# Editing a minibinder against ribosomal protein uL10

The target is large ribosomal subunit protein uL10 from Entomospira, possibly just one domain of it.

Target sequence: MERKIQPKKIEAAKKLVQEIGGAKDLFFTEYQGLTVKQLTTLRKELRTHDATYAVVKNSMVRAAFRELGKSDLDKYFVGTSAIMFTHGEESGPAAKALTTFAKENKALVVKGGYVGGEEYDANAVISYSQLPTRIDLIAMLARTLNEPVAQFARALQAVADQKEA

Starting binder: SLLSRVLEYAEENGYSVISFKLAFAVYMYNKKEAGELTEEDREDVDELNRIADEEPDETTKIMLKIIIREIRR

The two are predicted to dock like this:
Amino acid sequence: MERKIQPKKIEAAKKLVQEIGGAKDLFFTEYQGLTVKQLTTLRKELRTHDATYAVVKNSMVRAAFRELGKSDLDKYFVGTSAIMFTHGEESGPAAKALTTFAKENKALVVKGGYVGGEEYDANAVISYSQLPTRIDLIAMLARTLNEPVAQFARALQAVADQKEA
Amino acid sequence: SLLSRVLEYAEENGYSVISFKLAFAVYMYNKKEAGELTEEDREDVDELNRIADEEPDETTKIMLKIIIREIRR
């Protein structure tokens, strides 16, 4: 029988890989200095947006990211790390809840994210959290840009006229 | 390409290139939803994605990426 030093650690690492791989979007935070009450409040709020918030060990996250081919994200996992996992079609409301909480509770620091297969730094997460949901964003832009923005319509017509000439 | 021509039109007429990038993304989304997205259109979307990677305004970059994600869905 081969010696298995930490079978519990192996299972926990596999579970983390499954959670990271199964989430739609990921948001990386440092939570040092939050009280238990603040963490409980944060977790409750994030659950209303179909998001879970888990404290993680940096070494286990690095191992999970290596297995998933995402080792470029390791830089976000120094200090006391936690991850928000989002599972729904829209992570914007969860991101907004997270960044709003960080504004009100300075001990929570949003460090970055992995959104839509793209790495986001802290500023990108804030910008993302302030945008409308993806369907509402498209509808807003379609109303604003397609209708009376005659400039774009003229450009489309001019390009079409050049082809026929 | 259509993308390059409409962006050139914006530059030549002093219009916002940022607004034209976003308008083009929405235009392609509408074609995709209508089932009218051509292979030439997909090539233009790929080019817009490369332009977005280099977009200096972070909010514009994120908006373009969100819309492109929906076009490719």
């Amino acid at each position: 029988m081969e010696r298995k030093i930490q079978p519990k650690k192996i299972e926990a690492a596999k579970k983390l890989v499954q959670e990271i791989g199964g989430a739609k979007d990921l948001f990386f935070t440092e939570y040092q200095g939050l009280t238990v009450k603040q963490l409980t409040t944060l977790r409750k709020e994030l659950r209303t947006h179909d998001a879970t918030y888990a404290v993680v060990k940096n070494s286990m996250v690095r191992a999970a990211f290596r297995e998933l081919g995402k080792s470029d994200l390791d830089k976000y996992f120094v200090g006391t790390s936690a991850i928000m996992f989002t599972h729904g079609e829209e992570s914007g409301p969860a991101a907004k809840a997270l960044t709003t909480f960080a504004k009100e509770n300075k001990a929570l620091v949003v460090k970055g994210g992995y959104v839509g297969g793209e790495e986001y730094d802290a500023n990108a997460v804030i910008s993302y959290s302030q945008l409308p949901t993806r369907i509402d964003l498209i509808a807003m832009l379609a109303r604003t840009l397609n209708e009376p923005v005659a400039q774009f319509a003229r450009a489309l017509q001019a390009v079409a006229d050049q082809k026929e000439a | 390409s259509l993308l390059s021509r409409v962006l050139e039109y914006a530059e030549e007429n002093g219009y916002s290139v940022i607004s034209f990038k976003l308008a083009f993304a929405v235009y392609m989304y509408n074609k995709k939803e209508a089932g009218e997205l051509t292979e030439e259109d997909r090539e233009d979307v790929d080019e817009l994605n490369r332009i977005a990677d280099e977009e200096p305004d972070e909010t514009t970059k994120i908006m373009l990426k969100i819309i492109i994600r929906e076009i490719r869905r």

All structures and outcomes here are computed predictions, untested by experiment.

## 1. Val26 to Leu

Q: The binder's Val26, in helix 2, rests against the target's Leu141. What does Leu do here?

A: The predicted effect is positive, and this variant becomes the baseline. Leu26 keeps that contact and adds the target's Ile138, so its extra reach probably covers more hydrophobic surface.

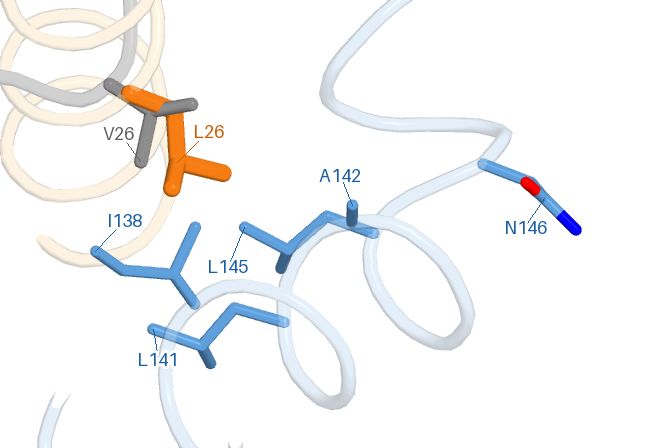
Val26 to Leu near the target's Ile138 and Leu141, with the old side chain gray, the new one orange and target residues blue. Here and below, any dashes link polar atoms that lie close in one sampled model; the text counts only contacts that most of the models share.

## 2. Ser19 to Lys, Leu37 to Phe, Glu43 to Arg, Met63 to Gln

Q: Ser19 touches the target's Pro148, and Met63 its Leu131 and Leu137; the other two have no stable contact. How does this variant fare?

A: It brings a predicted loss and is dropped. Lys19 adds the target's Leu145, while Gln63 keeps both leucines. A polar amide between leucines may be costly, though no edit is isolated.

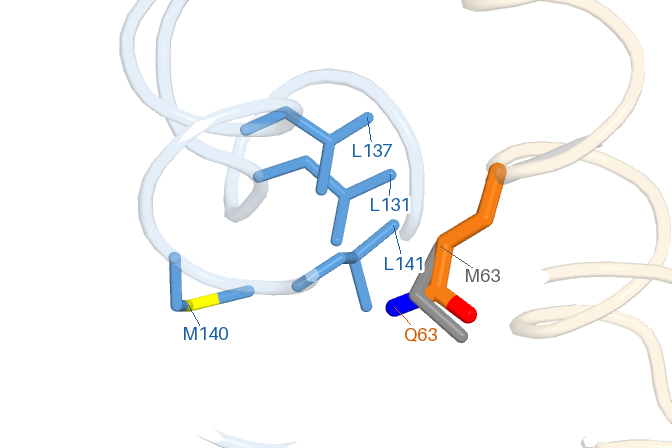
Met63 to Gln beside the target's Leu131 and Leu137.

## 3. Arg5 to Pro, Tyr27 to Phe

Q: Arg5 meets the target's Val159, and Tyr27 its Phe152 and Leu156. Do these edits matter?

A: The predicted effect is neutral, so the baseline stands. Both replacements keep their partners, suggesting that Tyr27's hydroxyl is dispensable.

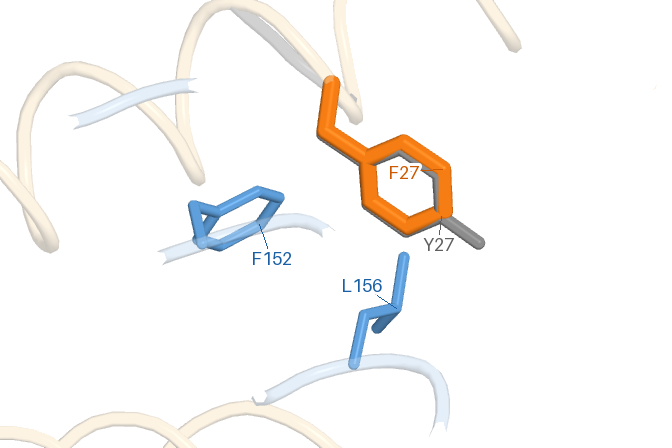
Tyr27 to Phe beside the target's Phe152 and Leu156.

## 4. Leu2 to Trp, Tyr9 to Arg, Asp53 to Glu, Arg73 to Phe

Q: Leu2 touches the target's Leu156 and Val159, and Tyr9 its Arg154, Ala155 and Ala158. Asp53 and Arg73 sit near like charges, the target's Glu118 and Arg134. What happens?

A: A large predicted loss rules this variant out. Trp2 keeps only Leu156, Arg9 merely grazes the target, Glu53 still faces Glu118, and Phe73 finds no lasting partner. Poorer packing by helix 1 is one plausible cause.

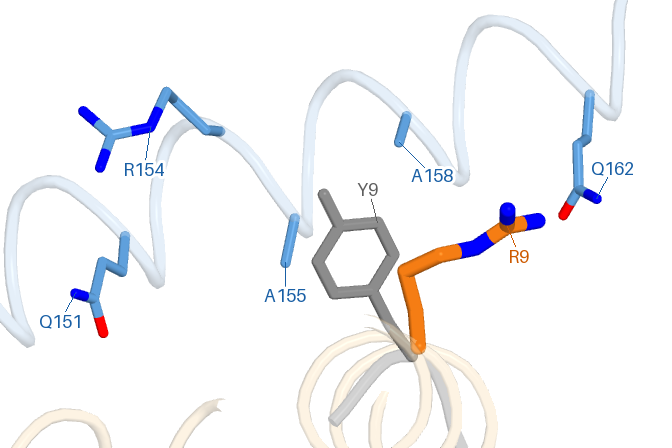
Tyr9 to Arg near the target's Arg154, Ala155 and Ala158.

## 5. Leu2 to Phe, Ala23 to Gly, Tyr27 to Met, Arg69 to Gln

Q: Leu2, Ala23 and Tyr27 together cover the target's Phe152, Leu156 and Val159. Arg69 forms a salt bridge with its Asp25 and touches its Gly116. What follows?

A: The predicted effect is strongly negative, and the baseline stays. The binder cannot be placed reliably, so new contacts are unknown. Glycine may loosen helix 2, and Gln cannot form the salt bridge, but neither explanation is tested alone.

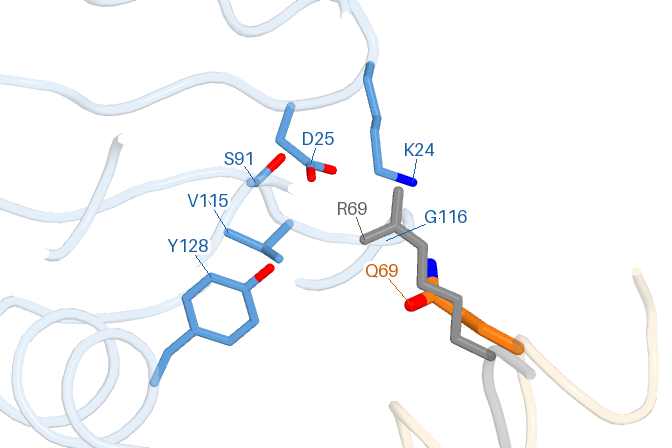
Arg69 to Gln near the target's Asp25 and Gly116.

## 6. Phe20 to Met

Q: Phe20 lies against the target's Gln151, Phe152 and Ala155. Is its ring needed?

A: The prediction is essentially unchanged, and Phe stays for now. Met20 trades the target's Ala155 for Pro148, apparently an even exchange.

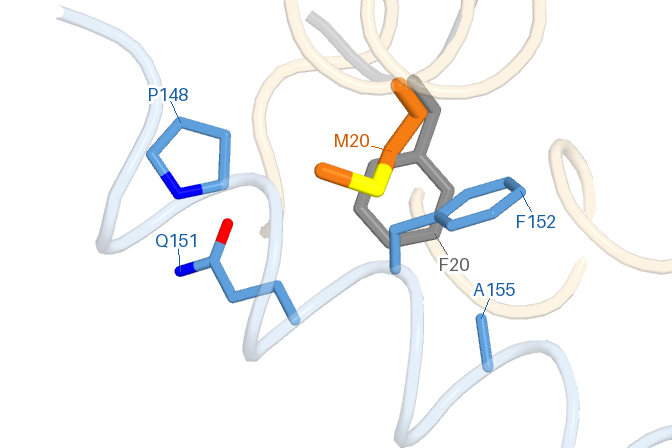
Phe20 to Met among the target's Pro148, Gln151, Phe152 and Ala155.

## 7. Arg5 to Asp, Ser19 to Asp, Phe20 to Met, Glu58 to Val

Q: Arg5 touches the target's Val159, Ser19 its Pro148, and Phe20 the patch around its Phe152. Glu58 meets the target's Ala124, near its Asp121. How does the combination do?

A: It yields a predicted gain, and all four edits enter the baseline. Asp5, Asp19 and Val58 keep their packing partners, and Met20 again reaches Pro148. Removing the repulsion from Asp121 may help, even though the binder's Arg69 loses its salt bridge. Met20 was neutral alone, so the gain probably needs the other edits.

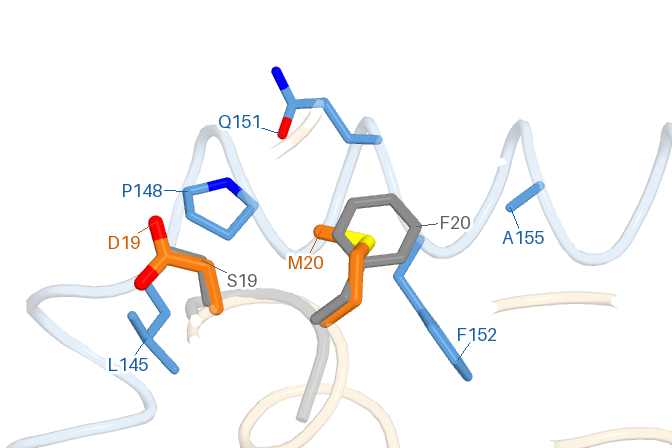
Phe20 to Met and Ser19 to Asp near the target's Pro148, Gln151 and Phe152.

## 8. Val17 to Met

Q: Val17, in helix 2, has no stable target contact. What does Met do there?

A: The predicted effect is positive, and Met17 is kept. It has no stable contact either, so the interface does not explain the result. Met favors helices more than Val does, which might steady the binder.

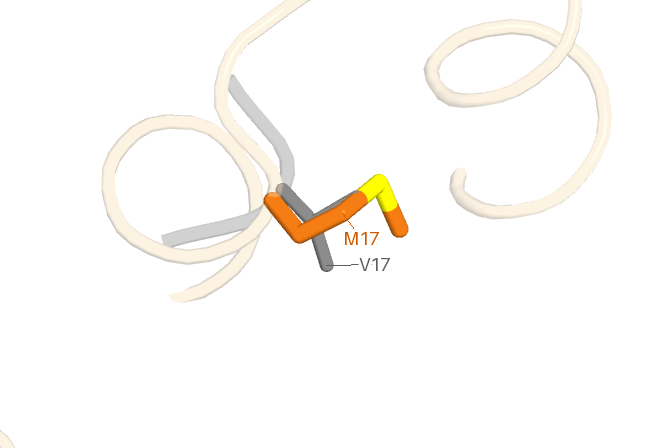
Val17 to Met, with no target residue close enough to draw.

## 9. Leu2 to Met, Asp19 to Glu, Leu26 to Arg, Ile67 to Leu

Q: Leu2 touches the target's Leu156, and Asp19 its Pro148. Leu26 covers the target's Ile138 and Leu141, which Ile67 only brushes. What is the result?

A: This is a predicted loss, and the edits are discarded. Met2 and Glu19 keep their partners and Leu67 gains firmer contact with Leu141, but Arg26 leaves that patch for the target's Ala142. A charge replacing hydrophobic cover is the likeliest, though unproven, cause.

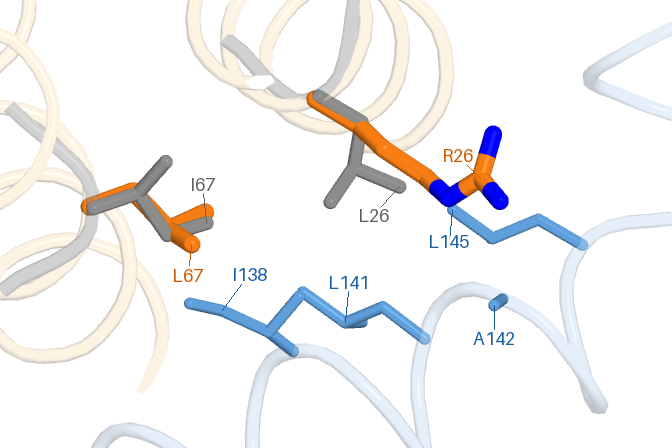
Leu26 to Arg and Ile67 to Leu near the target's Ile138, Leu141 and Ala142.

## 10. Met20 to Leu

Q: Met20 spans the target's Pro148, Gln151 and Phe152. How does Leu compare?

A: The predicted loss is large, so Met stays. Leu20 misses Pro148, and the binder's Ala23 loses the target's Phe152. Since Phe also works without Pro148, the trouble may be Leu's shorter, forked shape.

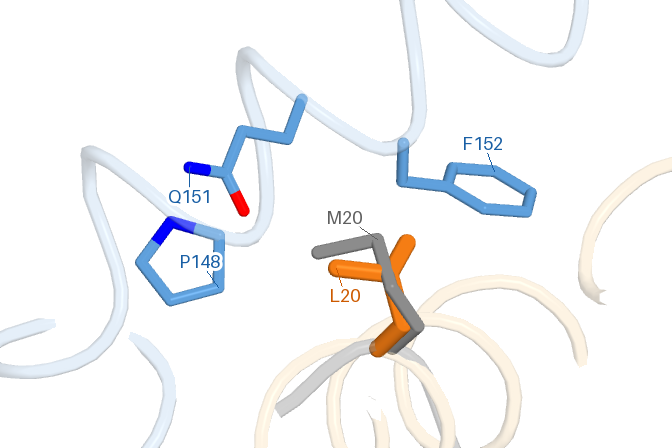
Met20 to Leu beside the target's Pro148, Gln151 and Phe152.

## 11. Ile66 to Phe

Q: Ile66, in helix 4, sits among the target's Tyr128, Arg134 and Leu137. What does a ring do here?

A: Its predicted effect is strongly negative, and Ile is retained. Phe66 loses Tyr128, and the binder's Ile62, Met63 and Glu70 each lose a contact. The ring is probably too bulky for the helix to seat as before.

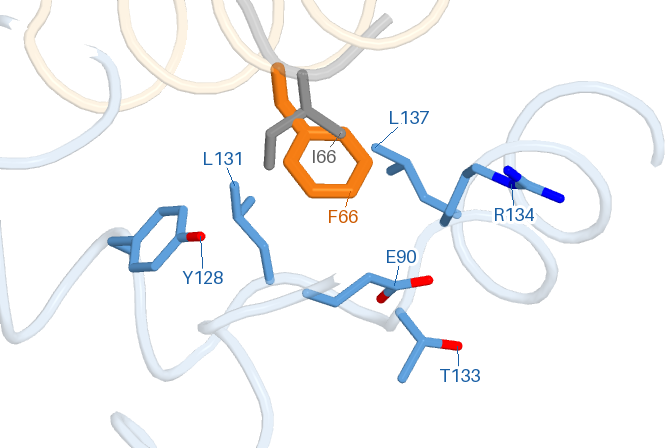
Ile66 to Phe among the target's Tyr128, Arg134 and Leu137.

## 12. Ser4 to Gly, Ile51 to Val, Asp53 to Ser

Q: Ser4 and Ile51 have no stable target contact, while Asp53 lies near the target's Glu118. Which way does this go?

A: A predicted gain makes this the baseline. Ser53 just brushes Glu118, the binder's Asn49 hydrogen-bonds to that glutamate, and Arg69 regains its bridge to the target's Asp25. Relief of charge repulsion seems likely, although three edits share the result.

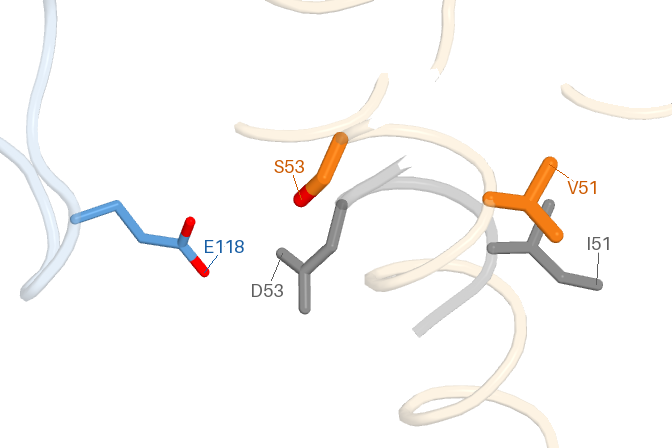
Asp53 to Ser and Ile51 to Val, shown with the target's Glu118.

## 13. Glu70 to Met

Q: Glu70 touches the target's Ile138 and Arg134, forming a salt bridge with the latter. Does its charge matter?

A: The predicted effect is neutral, and the baseline holds. Met70 touches both residues without the bridge. New hydrophobic contacts by the binder's Leu2, Leu22 and Ile67 may compensate.

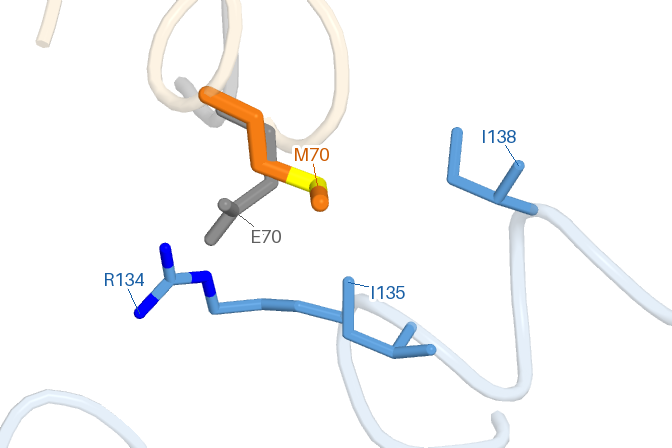
Glu70 to Met beside the target's Arg134 and Ile138.

## 14. Val58 to Thr

Q: Val58 skims the target's Asn123, Ala124 and Ser127. What does a hydroxyl change?

A: Little changes in the prediction, so Val stays. Thr58 rests on Ala124, and this position seems to accept either small, uncharged side chain.

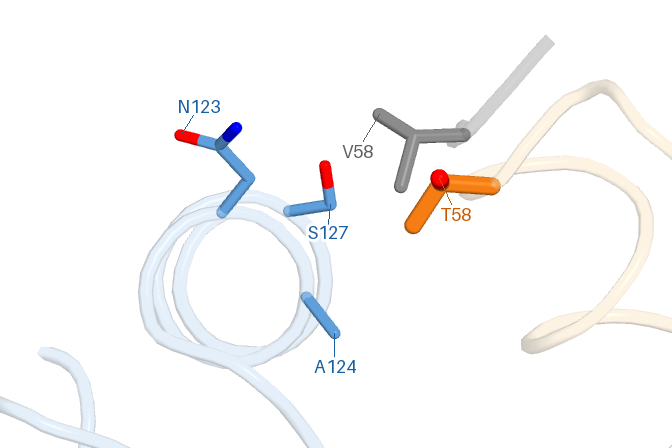
Val58 to Thr near the target's Asn123, Ala124 and Ser127.

## 15. Leu22 to Val, Tyr29 to Leu

Q: Leu22 grazes the target's Leu141 and Leu145, and Tyr29 touches its Ile138. How do smaller side chains fare?

A: The predicted effect is negative, and neither is kept. Val22 settles against both leucines and Leu29 keeps Ile138, so the contacts offer no explanation.

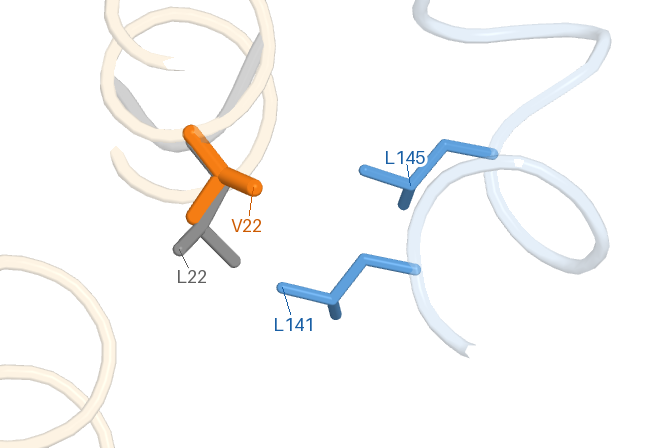
Leu22 to Val beside the target's Leu141 and Leu145.

## 16. Leu3 to Val, Glu70 to Asp

Q: Leu3 has no stable target contact, while Glu70 bridges to the target's Arg134 and touches its Ile138. What does shortening both do?

A: There is a predicted gain, and both edits join the baseline. Asp70 keeps the bridge but leaves Ile138, and the binder's Leu22 now sits against the target's Leu141. The shorter acid may fit better, but Val3 could also contribute without a stable contact.

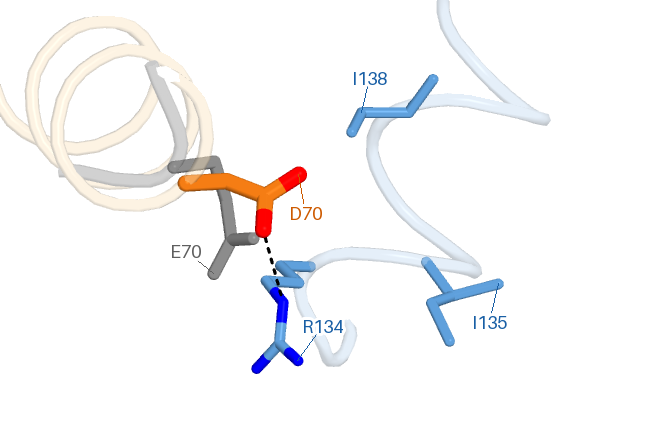
Glu70 to Asp near the target's Arg134 and Ile138.

## 17. Tyr9 to Trp, Met20 to Val, Phe24 to Ala, Lys65 to Ile

Q: Tyr9 touches the target's Ala155 and Ala158, Met20 and Phe24 both meet its Phe152, and Lys65 bridges to its Glu118. What comes of these edits?

A: They give a large predicted loss and are set aside. Trp9 has no stable contact, Val20 hardly reaches Phe152, Ala24 meets it with only a methyl group, and Ile65 cannot form the bridge. Any of these could contribute.

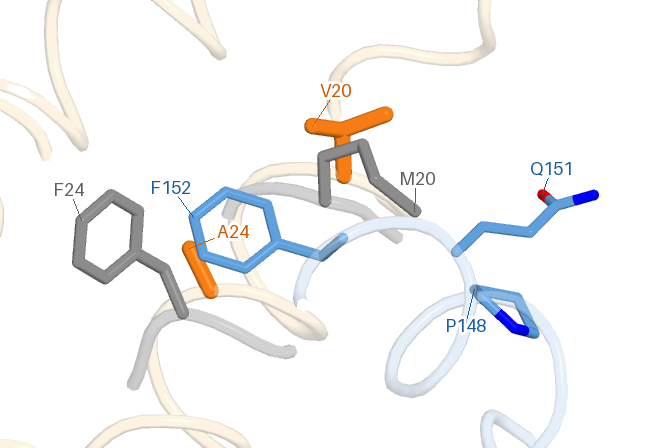
Met20 to Val and Phe24 to Ala near the target's Pro148, Gln151 and Phe152.

## The best design

Variant 16 is the best overall, with a large predicted gain over the start and a confidently modelled interface.

Final binder: SLVGDVLEYAEENGYSMIDMKLAFALYMYNKKEAGELTEEDREDVDELNRVASEEPDVTTKIMLKIIIRDIRR

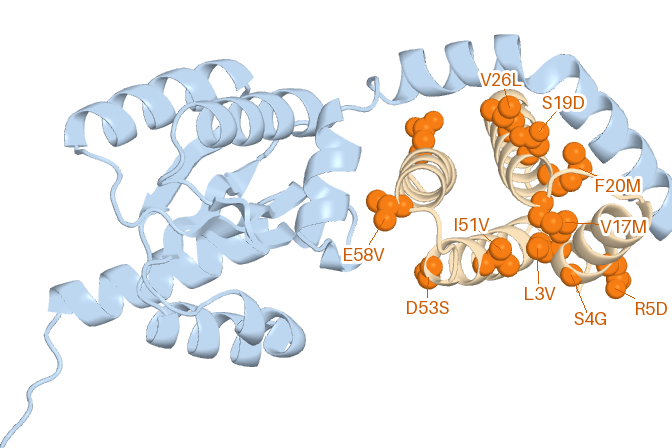
The final complex, with the target pale blue, the binder pale orange and side chains that differ from the start as orange spheres.

## What this target wants

The predictions favor hydrophobic cover on the target's helices. The binder's Leu2, Val6, Tyr9, Met20, Ala23, Phe24 and Tyr27 cover the stretch from the target's Pro148 to Val159. Position 20 suits Met or Phe, and position 27 appears to accept either Tyr or Phe. Leu is preferred to Val at position 26, beside the target's Leu141, while the binder's Ile62, Met63 and Ile66 cover the target's Tyr128, Leu131 and Leu137.

Around this core, the binder's Lys65, Arg69 and Asp70 pair with the target's Glu118, Asp25 and Arg134, although Met can stand in for Glu at position 70. Small, uncharged residues at binder positions 53 and 58 accompany predicted gains, and Met is favored at 17, away from the interface.

The clearest things to avoid are Leu at position 20 and Phe at 66, each a large predicted loss alone. Combined edits also argue, less firmly, against polar or charged residues at 26 and 63, replacing Tyr9, and stripping side-chain bulk from around the target's Phe152.